Mutating a minibinder against rubrerythrin

The site on bacterial rubrerythrin poses a mixed chemical problem: a binder must cover nonpolar side chains on neighbouring helices while accommodating the charged residues and loop backbone around them. The starting design, an 83-residue minibinder, meets this surface with its third and fourth helices. All structures and changes in binding described here come from computation, not measurement.

Target sequence: MGLKYGLGDLFNTMIALEKCGAGFYESAALAADDLNVRETFKRLALQEKTHEKTYREMSLKIGDLPEIDGEYADYTADLIDRSFALTANMPSKTATVGEAFEYAKKLEEDSIKFLEVLEKLPGLGSKEIFGEIKQEEIKHLKIVENLIAKYSGKF

Starting design: MSKEKYEKIKEKIKKIKFIPKDDKELLEKILKIVDKDLEKGLQPLAKFLIYIAIILNGDALETGNEEIKKDLKKTFEIVEILK

Computed backbone of the complex, before any changes:
């Protein structure tokens, strides 16, 4: 693939991933029978929406975004291409609960990888916020992993 | 890519119904760039459609709307042609 991505494309991808994750967790909340599970998914959805807003505000505020060069350019391109490829593997209506959670796990893993790039890119201010968001996404990943383990074989 | 092939792709893009309003406005601006200079505009178009595919994926997951899933498939196929 010959597409070349800049920092603006990275932010756009992260914004879109947060919207996708929020949609997934809202759908999961509607499907959940257990009240505690439902409220957990509602909280995750709200956190994803907050992350989307933060990225959107940062992208607008920075304005003159640095290029992604050097050792991170190819890695970032691969991440964006993989996030796009995930849209081809969206869970079907016949997907098991486990298949849906495996999809959510991949969304969270990709978000964490993008945040790791942002934390290390030179010239970006406010890197502390990326670390804070990354810790929230790691908690999301742990919640999803626990749900996969709890429901494995039971769908 | 030929202008003839681009015009066919542009007609496919116009059939994507569930693009959010603000994103549709930006898409129209990008298409005007491609209309004027095919080589300059194709990469921005492909990158924006990648963003749209991820957005449509989220909207389809949230709503369960099968028509959004059809638009996602169209968008995916167009990006694969442009890549």

Mutations always refer to the binder, and each round is compared with the best design so far.

1. Here is what L61D and E62K do to this binder: they sharply lower its predicted affinity. Originally, L61 rests against target F24 and M90, while E62 lies near the like-charged target E26. The variant cannot be placed reliably. Putting aspartate on a nonpolar patch plausibly costs more than the neighbouring charge reversal could return.

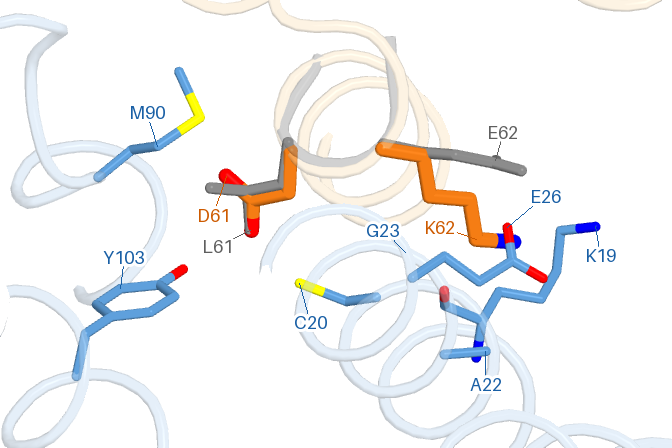
L61D and E62K laid onto the earlier pose near target C20, E26 and M90, with old side chains gray, new ones orange and target residues blue. In every panel, a dashed line is a polar contact in that particular model; the text follows the consensus of the predictions, so the two can differ.

2. With K47M and E62L, the binder's modelled hold on the target loosens greatly. K47, on helix 3, forms a salt bridge with target D9 and a hydrogen bond to the backbone of target K4. Methionine can supply neither, although E62L may share the blame, and no dependable binding arrangement emerges.

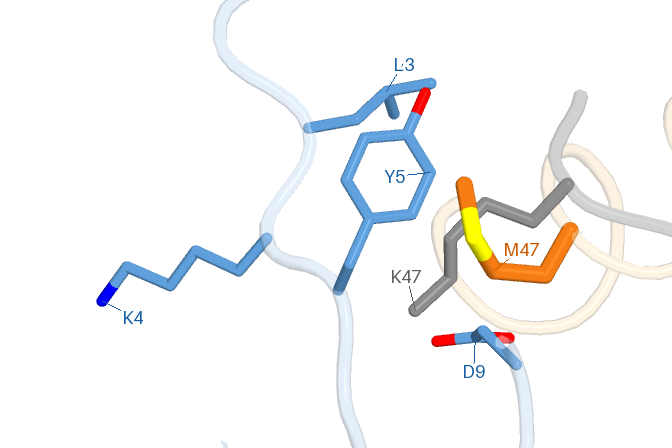
K47M beside target L3, K4, Y5 and D9.

3. What happens to predicted binding with G58S and A60N is that it falls steeply. On helix 3, G58 grazes target K19, C20 and G23, and A60 touches target M90. The variant's position is uncertain, but larger, polar side chains may not fit where the helices approach so closely.

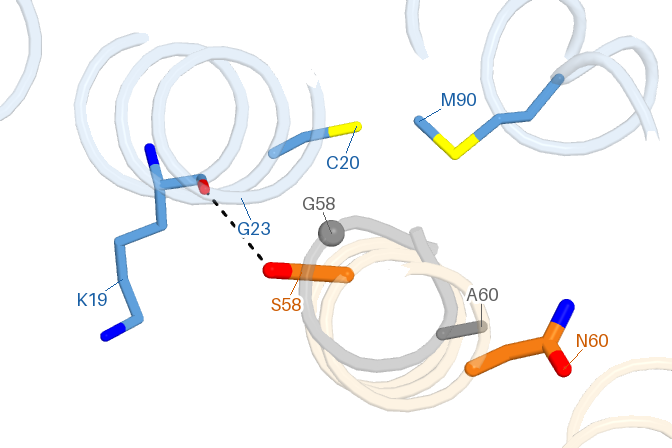
G58S and A60N with target K19, C20, G23 and M90.

4. The helix 3 mutations I55M and N57K raise the predicted affinity. M55 keeps isoleucine's contacts with target A16 and K19. K57 still lies along target C20, T87 and M90, but trades a hydrogen bond to target Y103 for one to the M90 backbone. Longer, flexible side chains may suit both positions, though neither mutation is tested alone. Both are carried forward.

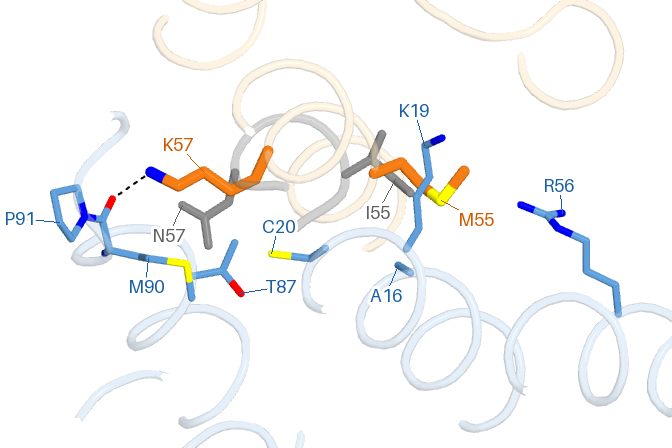
N57K and I55M among target A16, K19, C20, T87 and M90.

5. With K3R and K69E, the computed hold is essentially unchanged. Position 3, on helix 1, has no lasting target contact with either side chain. On helix 4, E69 hydrogen-bonds to target S92, which lysine simply leans against, apparently an even exchange. The variant is set aside.

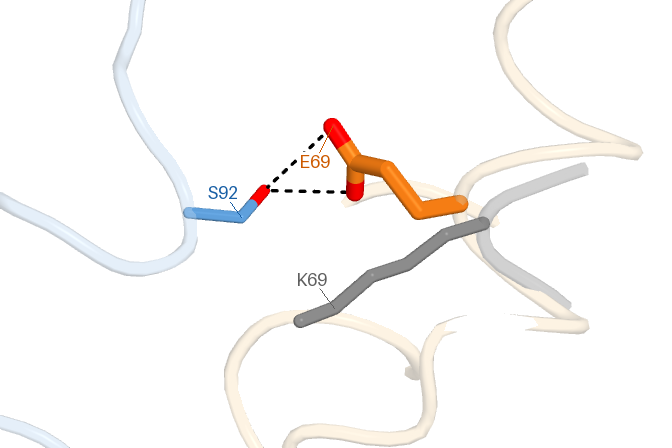
K69E next to target S92.

6. Predicted binding with A60V and E62L goes far down, and the complex cannot be modelled with confidence. In the best design so far, A60 has no persistent target contact, while E62 forms a salt bridge with target K49 despite nearby target E26. Losing that bridge may hurt, as may placing a β-branched valine in the helix.

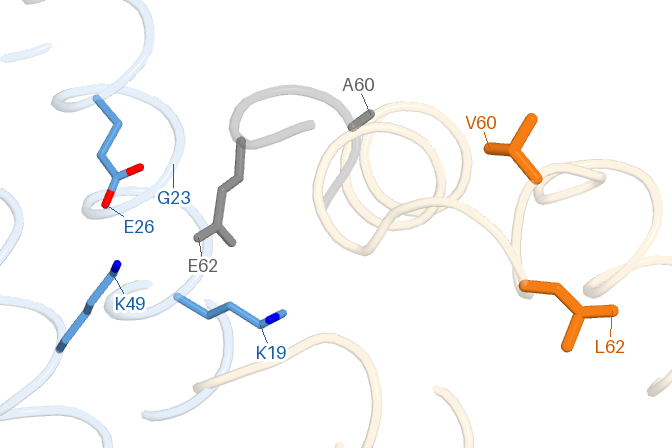
E62L and A60V laid onto the earlier pose near target K19, G23, E26 and K49.

7. I50W and E80D lower the expected affinity considerably. On helix 3, W50 keeps isoleucine's contact with target F84 and reaches target D81, while position 80, on helix 4, loses a glancing contact with F84. Binder I54 and K57 part from target L17 and T87, respectively, suggesting that the bulky indole displaces the helix.

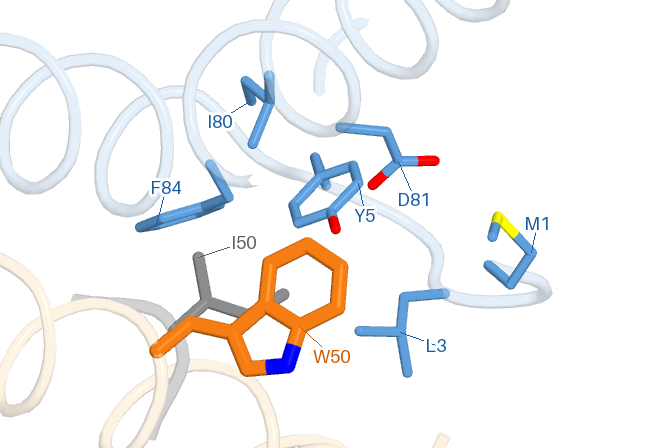
I50W near target Y5, I80, D81 and F84.

8. With K69E and F76V, the binder's predicted hold tightens. E69 again hydrogen-bonds to target S92, and V76, also on helix 4, retains phenylalanine's contacts with target F84 and A88. Binder I50 now reaches target Y5, and binder Y51 hydrogen-bonds to target R56. Since K69E appears neutral in round 5, the smaller residue at 76 may be what lets the helices settle. Both mutations are carried forward.

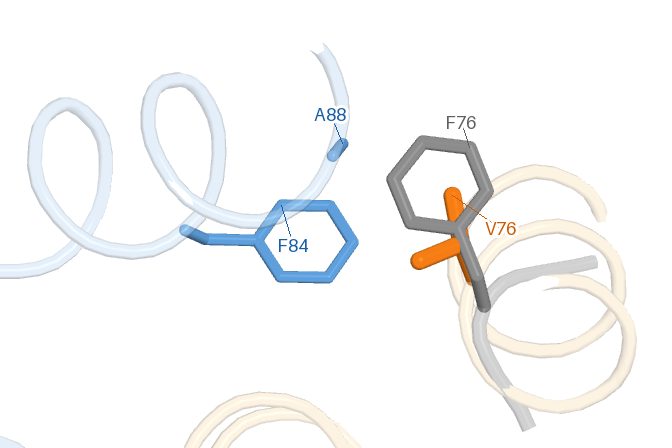
F76V against target F84 and A88.

9. What happens to computed binding with I54Y and E62R is that it drops markedly. I54, in the middle of helix 3, sits against target A16, L17, S83 and T87. Tyrosine spreads further and hydrogen-bonds to target S83 and the F84 backbone, but R62 only skims target G23 and E26, and binder D59 loses its salt bridge to target K19. The added contacts apparently fail to offset crowding or the loss of E62.

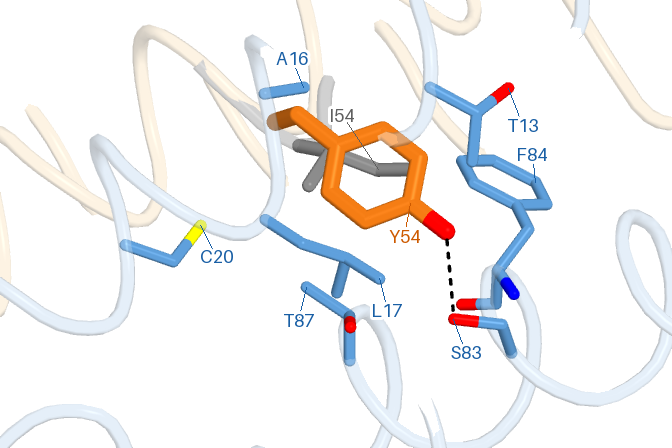
I54Y among target A16, L17, S83, F84 and T87.

10. Here is what E69R and K83E do: they greatly reduce the predicted affinity. R69 replaces glutamate's hydrogen bond to target S92 with bonds to the backbone of target P91 and S92, while binder K57 loses its bond to target M90. At the binder's C-terminus, E83 puts a negative charge near target D81, which lysine only brushes. Either the repulsion or the rearranged loop contacts could be responsible.

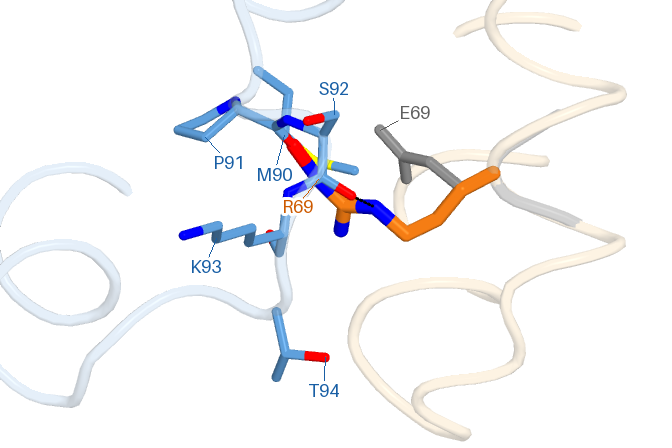
E69R beside target P91, S92 and K93.

11. With A46L and G58M, the modelled hold becomes much looser. A46, early in helix 3, touches target L3, and G58 lies close to target K19 and C20. No trustworthy placement is found for the variant. As in round 3, a side chain at 58 may wedge the helices apart, though A46L could also interfere.

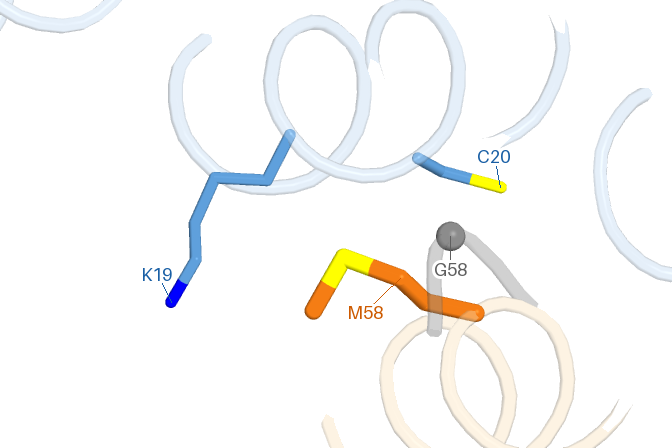
G58M facing target K19 and C20.

12. Predicted binding with Q43S and I54M stays about where it is. On helix 3, S43 gives up glutamine's hydrogen bond to the backbone of target K4. M54 keeps isoleucine's partners and adds target T13 and F84. A loss and a gain may cancel, or both may be minor, and neither mutation is kept.

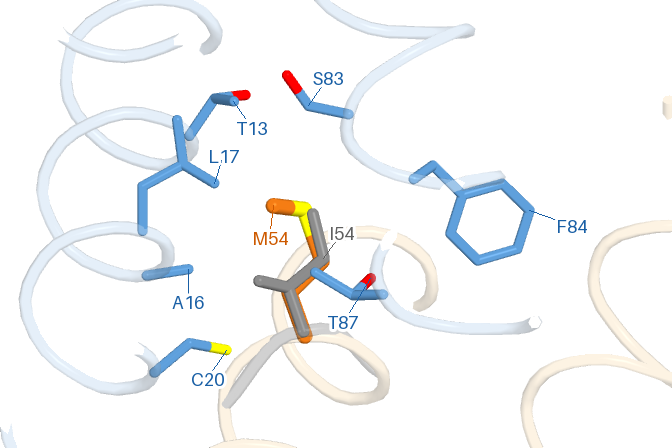
I54M among target T13, A16, L17, S83, F84 and T87.

13. A46R and I54V lower the computed affinity. R46 leaves target L3, alanine's partner, and scarcely reaches target D81, while the shorter V54 loses target T87. Each mutation removes some packing, which probably explains the decline.

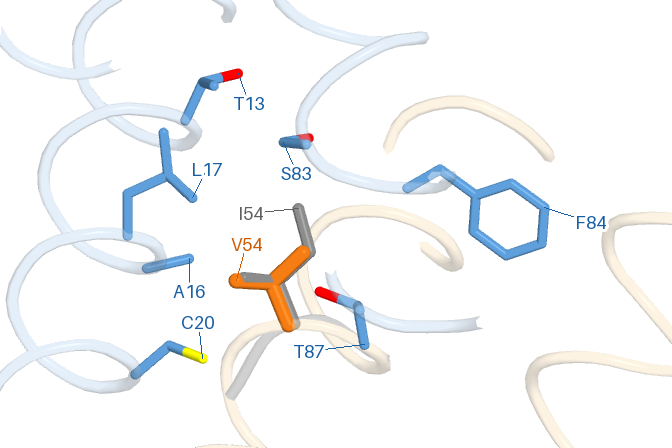
I54V near target A16, L17, S83 and T87.

14. With M55Q and V76M, the expected hold weakens severely. Q55 still meets target A16 and K19 and adds a hydrogen bond to target R56; M76 still meets target F84 and A88. These local contacts do not explain the result. Elsewhere, binder I50 and I54 lose target Y5 and S83, respectively, so renewed bulk at 76 may partly undo round 8.

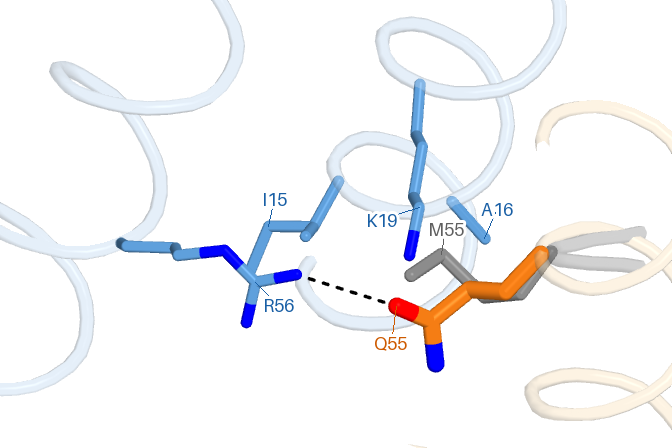
M55Q with target I15, A16, K19 and R56.

15. What happens to modelled binding with I50Y and L72F is that it goes down. Y50 exchanges target Y5 for L3 and I80 and hydrogen-bonds to target D81. On helix 4, F72 presses on target T87 and A88, whereas leucine makes only light contact. Binder A53, I54 and K57 all lose contacts, suggesting that the rings fit at their neighbours' expense.

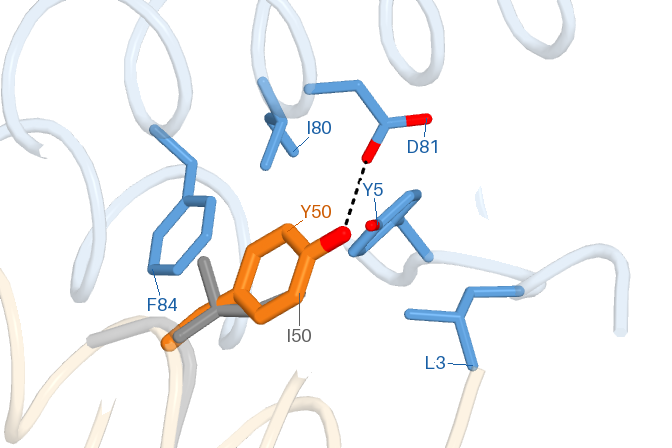
I50Y near target L3, Y5, I80, D81 and F84.

16. I54W and K57Y cut the predicted affinity drastically. W54 adds target C20, F84 and L86 to isoleucine's contacts, but Y57 lacks lysine's hydrogen bond to the target M90 backbone. Binder L61 shifts from target G23 and F24 toward M90 and P91, as if the large rings push helix 3 out of place.

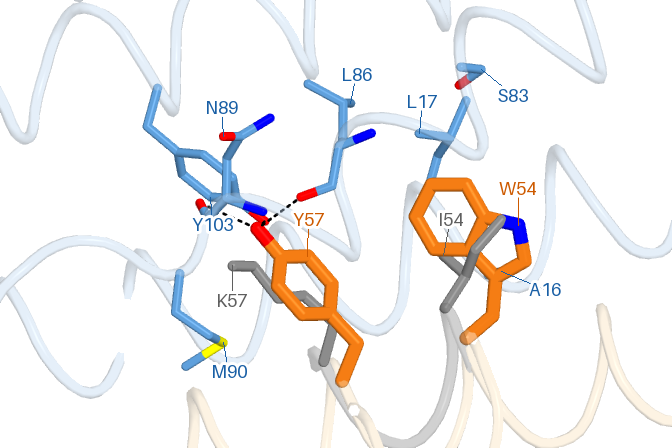
I54W and K57Y among target A16, L17, S83, L86, M90 and Y103.

The best design overall comes from round 8 and carries I55M, N57K, K69E and F76V. It is predicted to bind far better than the starting design, and its interface is modelled with confidence.

Final design: MSKEKYEKIKEKIKKIKFIPKDDKELLEKILKIVDKDLEKGLQPLAKFLIYIAIMLKGDALETGNEEIEKDLKKTVEIVEILK

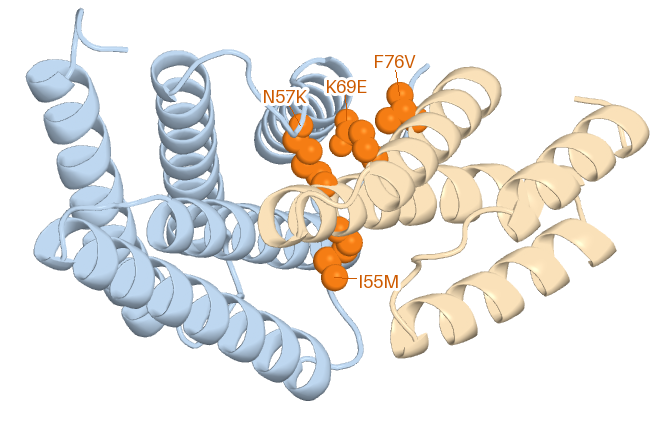
The whole final complex, with the target pale blue, the binder pale orange and side chains that differ from the start as orange spheres.

The predictions favor a binder that covers this site with small to medium nonpolar side chains. On helix 3, A46, I50, A53, I54, M55 and L61 span target L3, Y5, A16, L17, F24 and F84, while V76 and V79 approach F84 from helix 4. Methionine appears tolerable at 54. Around this core, the favored design has polar partners: binder K47 for target D9, D59 for K19, E66 for K93 and Y51 for R56, with binder Q43 and K57 hydrogen-bonding to the target's loop backbone.

The predictions disfavor variants with aromatic rings at 50 or 54, larger residues at 46, 58 or 60, a charge at 61, or an acid near target D81. Every variant that replaces E62 also fares much worse, despite that residue's closeness to target E26. Because the mutations come in pairs, these preferences remain inferences. Overall, the models favor side chains that preserve the fit of the whole helix over those that add contacts at a single position.